The target is a putative antirestriction protein from Enterobacterales, and the sequence shown may be one domain of it. The binder is a nanobody, a single antibody domain that grips its target mainly through three loops, CDR1, CDR2 and CDR3. Both chains are numbered sequentially from their first residue.

Target sequence: MNTQTPAAFHVDRYVKMRFLPMLFSHDYVRAEHNVFLYASRFLSGYDGCEWEFIVLKKGGGFMQPCAAEWHFVSPDNGADLALSAEAAGLVITALVLNHRSWMYDRHDEPELCEHYCQRFRQLLAYAETHCEAAAIFRALD

Starting binder sequence: QVQLQESGGGLVQAGGSLRLSCAASGSTSFRFETTWYRQAPGKQREWVATMDFIGDTEYASSVEGRFTLSRDNAKNTVYLQMNSLKPEDTAVYYCNLRRILRQYWGQGTQVTVSS

Structures and outcomes alike are computed, not measured: a structure prediction model judges how well each variant's interface holds together.

The site on the target has three kinds of surface. One is greasy, built from helix residues such as Leu95, Phe120, Leu124, Phe137 and Leu140. One is basic, with Arg41, Arg106, His99 and His107. The third is a loop edge with two acids, Asp76 and Asp141.

The starting binder meets all three. In CDR3, its Ile100 packs into the greasy patch, while Arg102 forms a salt bridge with target Asp141. In CDR2, Ile54 packs on Leu37, Tyr38 and Arg41, and Glu58 pairs with Arg106. In CDR1, Arg31 pairs with Asp76 and Glu33 hydrogen-bonds to His99. This binder is the first running best, and each variant below is built on the running best of its moment.

## Variant 1: R31H/E58Y/L101V

These swaps touch all three loops. Arg31 forms a salt bridge with target Asp76 but also sits near Arg41, a like charge. Glu58 forms a salt bridge with Arg106 and a hydrogen bond to His107. Leu101, in CDR3, only grazes Leu140 and Asp141.

Predicted binding is reduced, and the starting binder stays the running best. The model does not settle on a reliable pose, so the new contacts cannot be read. Two charged partners of the target are removed at once, which may contribute, but the three swaps cannot be separated.

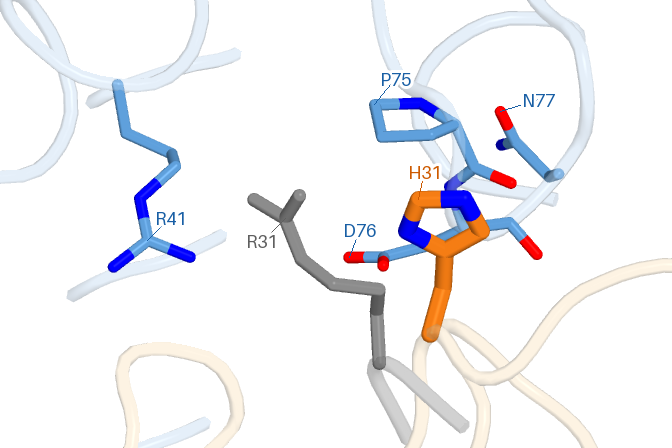
Close-up of R31H laid onto the earlier design's pose, with the old side chain gray, the new one orange, and target residues Arg41, Pro75, Asp76 and Asn77 blue. Only one of the repeated predictions is pictured each time, with dashes for its possible hydrogen bonds; only those that persist from model to model count as bonds in the text.

## Variant 2: I54V

Ile54 sits in CDR2. Its side chain packs on target Leu37, Tyr38 and Arg41, and its backbone hydrogen-bonds to Arg41. Valine is the same kind of side chain, one carbon shorter.

This variant comes out behind in the prediction and is not carried forward. Again no dependable pose emerges. A shorter side chain probably fills the space beside Leu37 and Tyr38 less well, though no contacts are available to confirm it.

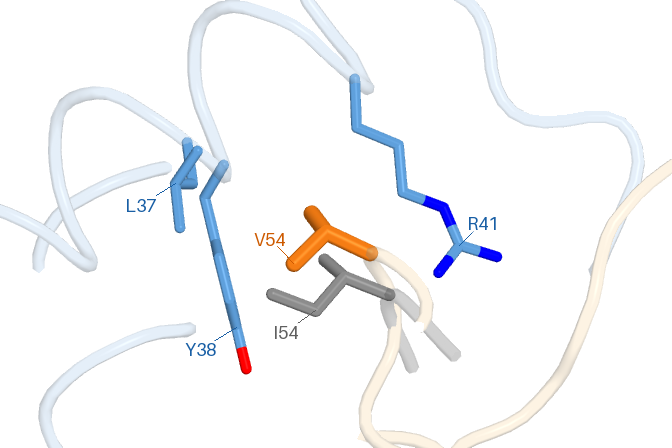
Close-up of I54V with target residues Leu37, Tyr38 and Arg41.

## Variant 3: L101K

Leu101 lies near the end of CDR3, lightly touching target Leu140 and Asp141. Lysine brings a long chain with a positive charge, placed between a greasy neighbor and an acidic one.

The swap is predicted to be harmful, so the starting binder remains the running best. The pose is too uncertain to show where the lysine goes. The likely problem is a charge set against a largely greasy patch, which nearby Asp141 does not seem to make up for.

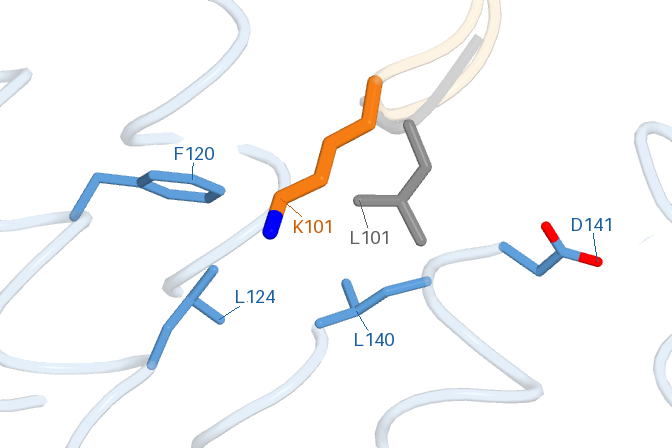
Close-up of L101K laid onto the earlier design's pose, with target residues Phe120, Leu124, Leu140 and Asp141.

## Variant 4: I100H

Ile100, at the heart of CDR3, packs on target Leu95, Asn98, Phe120 and Leu140. Histidine is polar and can hydrogen-bond, but it is less greasy.

Predicted binding is unchanged, and the running best stays in place. His100 keeps its packing on Leu95 and Leu140, adds Asn77 and Asp141, and loses Phe120. Its side chain hydrogen-bonds to Asn77 and to the backbones of Ala139 and Asp141. These polar contacts plausibly offset the lost greasy packing.

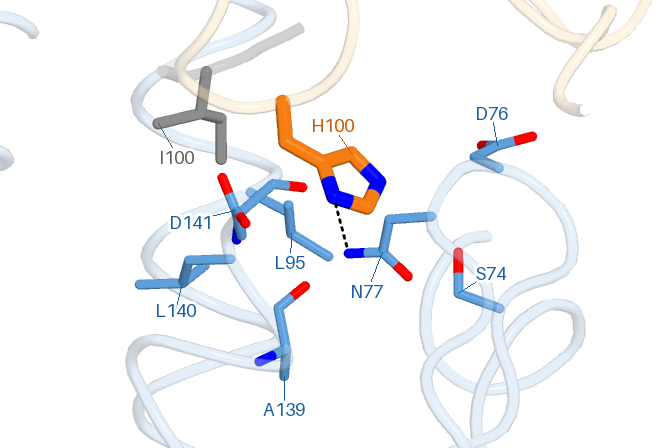
Close-up of I100H with target residues Ser74, Asp76, Asn77, Leu95, Ala139, Leu140 and Asp141.

## Variant 5: I100V

The same position now receives valine. The residue replaced is still Ile100, with its packing on target Leu95, Asn98, Phe120 and Leu140. The swap keeps the greasy character and trims one carbon.

Predicted binding is greatly improved, and this variant becomes the running best. Val100 keeps Asn98, Phe120 and Leu140 but gives up Leu95. Elsewhere, the binder's Phe30 now packs on Asn77 and Asp141. A likely reading is that the smaller side chain suits a tight greasy spot, although a count of contacts alone would not foretell so large a gain.

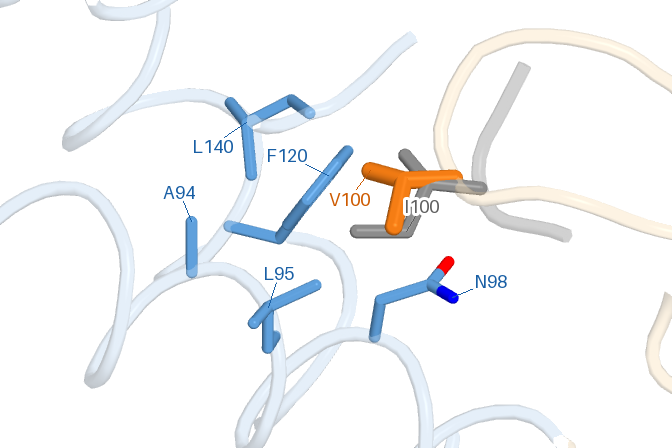
Close-up of I100V with target residues Ala94, Leu95, Asn98, Phe120 and Leu140.

## Variant 6: R31S/T50I/V100I

In the running best, Arg31 packs on target Asp76 and shares a backbone-to-backbone hydrogen bond with it. Thr50, in CDR2, packs on Arg106. Val100 packs on Asn98, Phe120 and Leu140, and here it returns to isoleucine.

The combination is strongly disfavored by the calculation and is dropped. Ser31 still packs on and hydrogen-bonds to Asp76, Ile50 still packs on Arg106, and Ile100 regains Leu95. Phe30, however, loses both Asn77 and Asp141. The bulkier Ile100 may be part of the cause, since valine is favored there when tested alone, but the shares of the other two swaps are unknown.

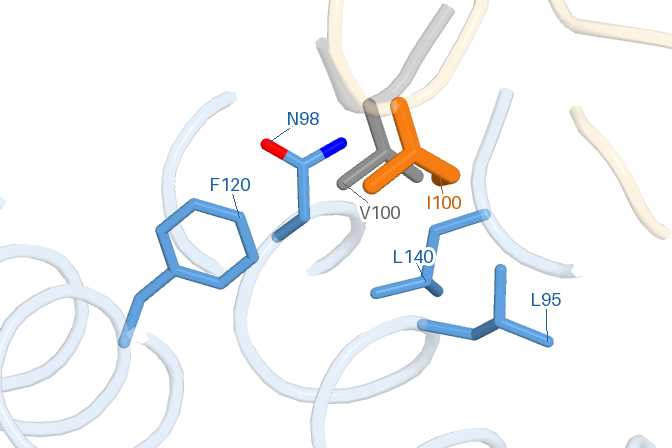
Close-up of V100I with target residues Leu95, Asn98, Phe120 and Leu140.

## Variant 7: F30Y/R98L/Q103I

Phe30, in CDR1, packs on target Asn77 and Asp141. Arg98, in CDR3, packs on Trp102 while sitting close to the like-charged Arg106. Gln103 just reaches Trp102.

This is expected to be a weaker binder, so the I100V design remains the running best. Tyr30 keeps Asn77 but loses Asp141. Leu98 still packs on Trp102, and Ile103 now packs there too. The contacts do not explain the drop: removing a like charge and adding greasy packing might have been expected to help.

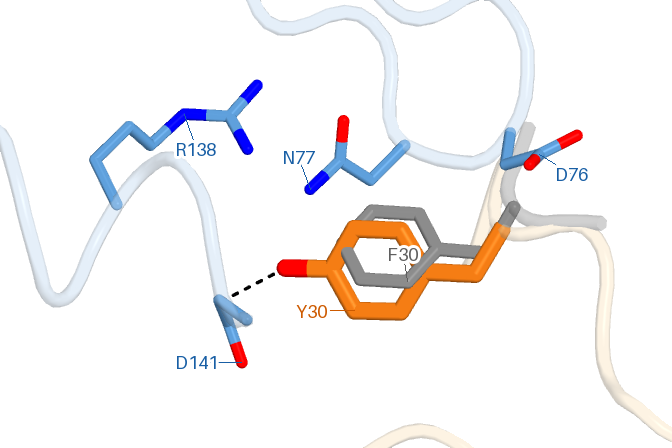
Close-up of F30Y with target residues Asp76, Asn77, Arg138 and Asp141.

## Variant 8: L101F

With valine at position 100, neighboring Leu101 packs on target Phe137 and Leu140. Phenylalanine offers a larger, aromatic surface at the same place.

The variant comes out ahead in the prediction and becomes the running best. Phe101 keeps both contacts and adds Leu124. Its larger greasy surface likely covers more of the patch. The gain outweighs small losses elsewhere, where Phe30 leaves Asp141 and Ile54 leaves Tyr38.

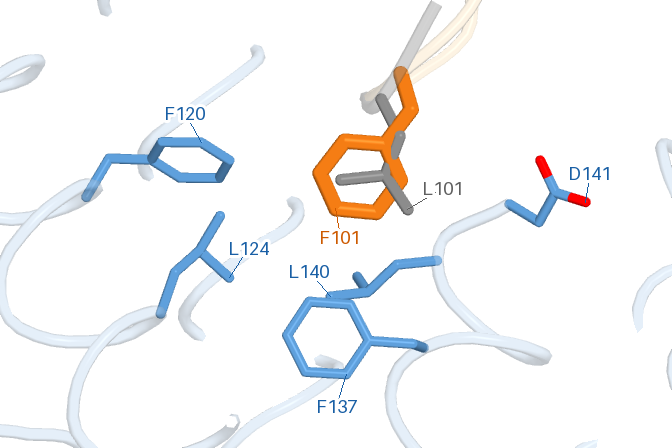
Close-up of L101F with target residues Phe120, Leu124, Phe137, Leu140 and Asp141.

## Variant 9: F30H/E33Q/R98F

Phe30 now only brushes target Asp76. Glu33, in CDR1, forms a salt bridge with Arg106, and Arg98 packs on Trp102 near that same arginine. The swaps remove one negative and one positive charge from the binder's surface around Arg106.

Predicted binding is greatly reduced, and the running best is kept. His30 gains packing on Asn77 and Asp141 and a hydrogen bond to Asp141, while Phe98 packs on Asn98 and Trp102. Gln33 barely touches His99 and Arg106. Losing the negative charge opposite Arg106 is a plausible contributor, but no single swap can be blamed.

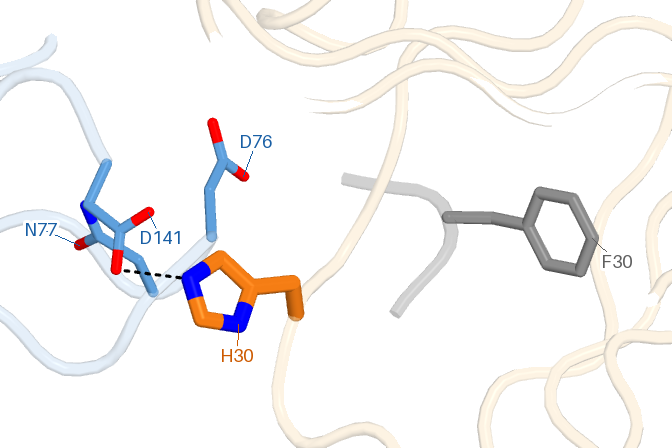
Close-up of F30H, with the old binder laid onto the new pose and target residues Asp76, Asn77 and Asp141.

## Variant 10: T28S/F53L/G55E

Thr28, in CDR1, barely meets target Asp76. Phe53, in CDR2, packs on Tyr38, Arg41 and Phe42, and its backbone hydrogen-bonds to Arg41. Gly55 has no steady contact.

The trio is predicted to be helpful and becomes the running best. Leu53 keeps Tyr38, Phe42 and the backbone hydrogen bond but no longer packs on Arg41. Glu55 comes just within reach of Arg41, and Ser28 touches nothing steadily. An acid near Arg41 is a favorable pairing of charges and may help, though the gain belongs to the three swaps together.

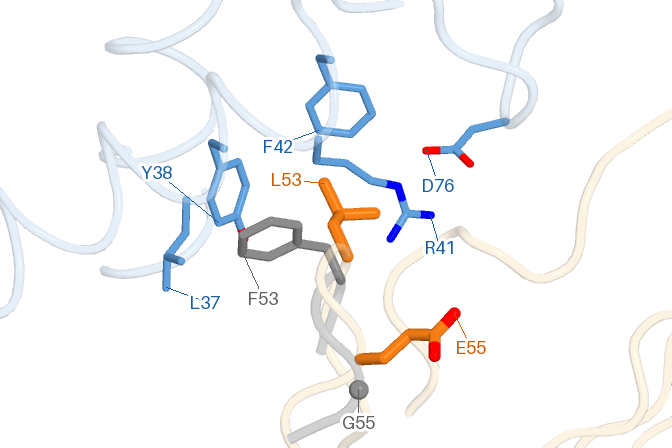
Close-up of F53L and G55E with target residues Leu37, Tyr38, Arg41, Phe42 and Asp76.

## Variant 11: I54V

This swap returns on a changed background. Ile54 again packs on target Leu37, Tyr38 and Arg41.

This time predicted binding is unchanged, and the running best stays. Val54 keeps Tyr38 and Arg41 but loses Leu37. Phe30 gains Phe72 and Ser74, while Glu33 loses its salt bridge with Arg106. The new contacts may balance the lost ones, so the cost of a shorter side chain seems to depend on its surroundings.

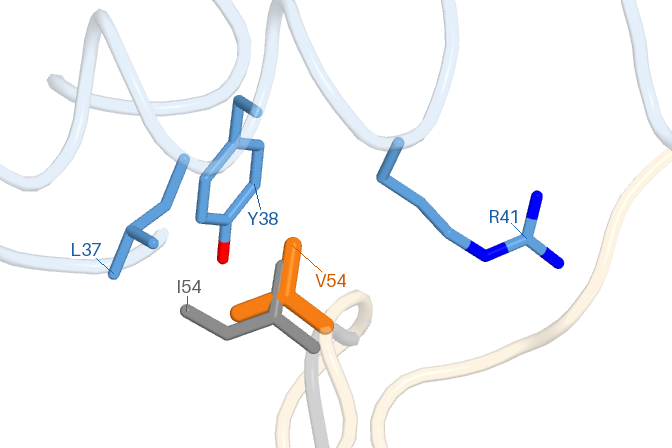
Close-up of I54V in the later design with target residues Leu37, Tyr38 and Arg41.

## Variant 12: R31L

Arg31 now packs on target Pro75 and still sits near Arg41. Leucine removes the charge and keeps a medium-sized greasy chain.

The swap is predicted to be harmless, but it brings no gain and is not carried forward. Leu31 packs on Pro75 and Asp76. Relief from the like charge at Arg41 may be balanced by losing a positive charge near Asp76.

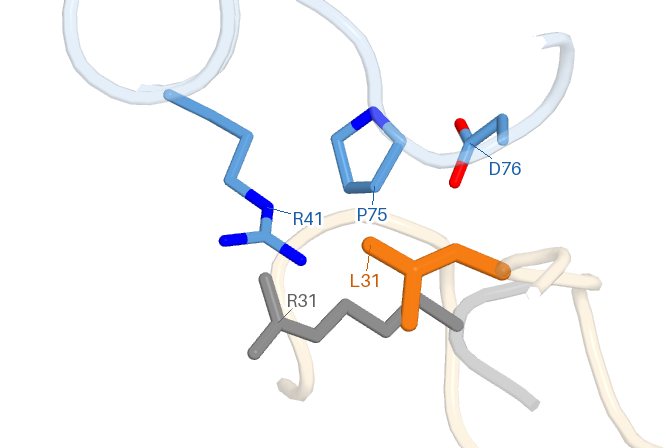
Close-up of R31L with target residues Arg41, Pro75 and Asp76.

## Variant 13: F30G/R31K/T57I

Phe30 and Thr57 have no steady target contact in the running best. Arg31 packs on target Pro75 near Arg41, and lysine preserves its charge.

The calculation puts this variant level with the running best, which stays. Gly30 grazes Pro75 and Asp76, Lys31 packs on Asp76, and Ile57 still touches nothing steadily. Swaps at such lightly engaged positions plausibly matter little, although Leu53 does lose its contacts with Tyr38 and Arg41.

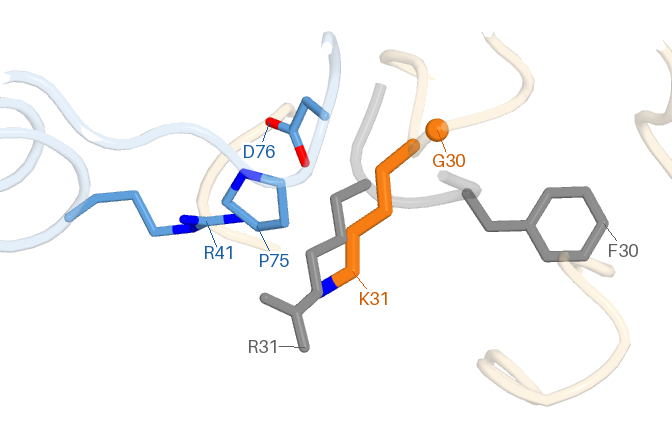
Close-up of R31K and F30G with target residues Arg41, Pro75 and Asp76.

## Variant 14: R102N

Arg102, late in CDR3, forms a salt bridge with target Asp141. Asparagine is shorter and uncharged.

Even so, predicted binding holds steady, and the running best is retained. Asn102 barely touches Asp141. Phe30 now packs on Asp141 and Arg31 on Asp76, which may compensate for the lost charge pair.

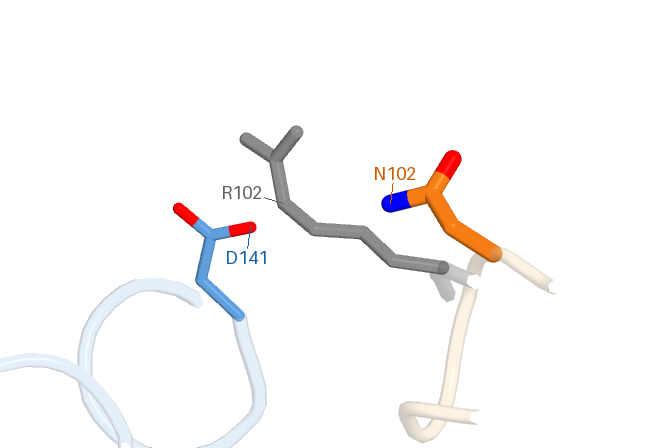
Close-up of R102N with target residue Asp141.

## Variant 15: V100F

Val100 packs on target Asn98, Phe120 and Leu140. Phenylalanine is also greasy, but much larger.

This variant is disfavored by the calculation and set aside. Phe100 keeps all three contacts and adds Ala94, yet neighboring Phe101 loses Leu140. The larger ring probably crowds the spot that valine fills.

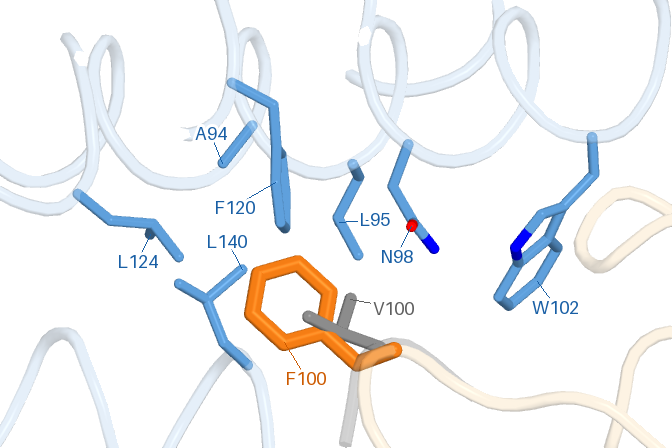
Close-up of V100F with target residues Ala94, Leu95, Asn98, Trp102, Phe120, Leu124 and Leu140.

## Variant 16: S29N

Ser29, in CDR1, packs on target Asp76. Asparagine is somewhat larger and still polar.

The prediction shows no real change, so the running best stands. Asn29 lightly touches Pro75, Asp76, Asn77 and Gly78. It spreads across more residues without a firm contact, consistent with the flat result.

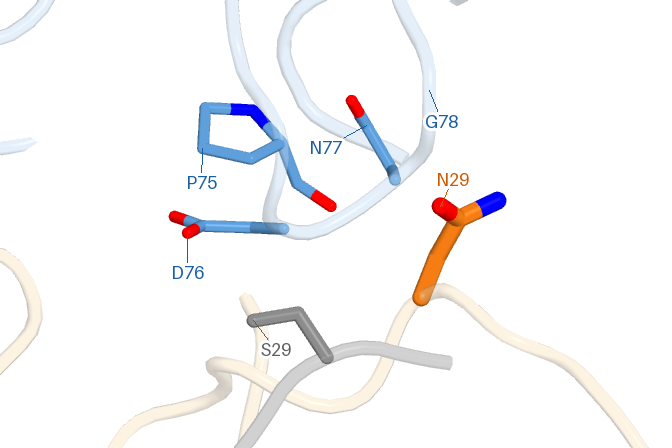
Close-up of S29N with target residues Pro75, Asp76, Asn77 and Gly78.

## The overall best

The overall best is the T28S/F53L/G55E variant, which also carries I100V and L101F. It is predicted to bind far better than the starting binder.

Final binder sequence: QVQLQESGGGLVQAGGSLRLSCAASGSSSFRFETTWYRQAPGKQREWVATMDLIEDTEYASSVEGRFTLSRDNAKNTVYLQMNSLKPEDTAVYYCNLRRVFRQYWGQGTQVTVSS

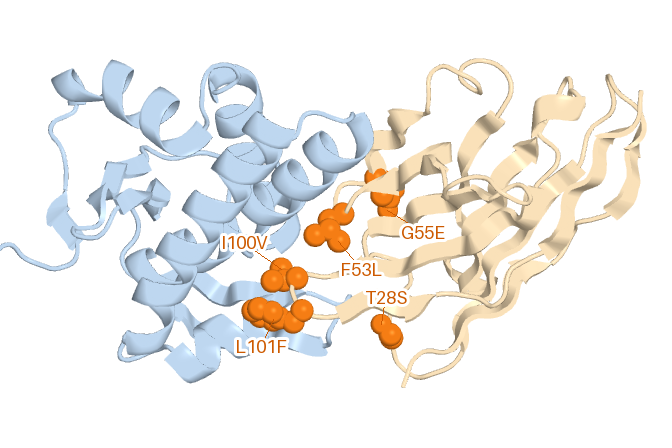
The whole final complex, with the target pale blue, the binder pale orange, and the side chains that differ from the start shown as orange spheres.

## What this target wants from a binder

The predictions favor a CDR3 tip that fits the greasy patch closely. Position 100 wants a small, branched greasy side chain: valine beats isoleucine in a direct test, and phenylalanine is worse than valine. Position 101 wants a broad aromatic, since phenylalanine beats leucine there; lysine is best avoided.

Around the target's basic residues, the predictions lean toward acids. Glu33 and Glu58 face Arg106, and the variants that replace them fare worse, but always alongside other swaps. Arg98 is also worth keeping for now, despite its nearness to Arg106, because both combinations that replace it lose ground. In CDR2, leucine at 53 with glutamate at 55 belongs to a favored trio whose parts remain untested alone. Position 54 wants a greasy side chain; isoleucine is the safer choice, as valine costs binding in one background and not in the other.

The acidic edge is more forgiving. Position 31 accepts arginine or leucine, and lysine in combination, while Asn102 does as well as Arg102 despite losing a salt bridge. Position 29 tolerates serine or asparagine. The main things to avoid are excess bulk at 100, a charge at 101, and the assumption that more contacts always mean stronger predicted binding.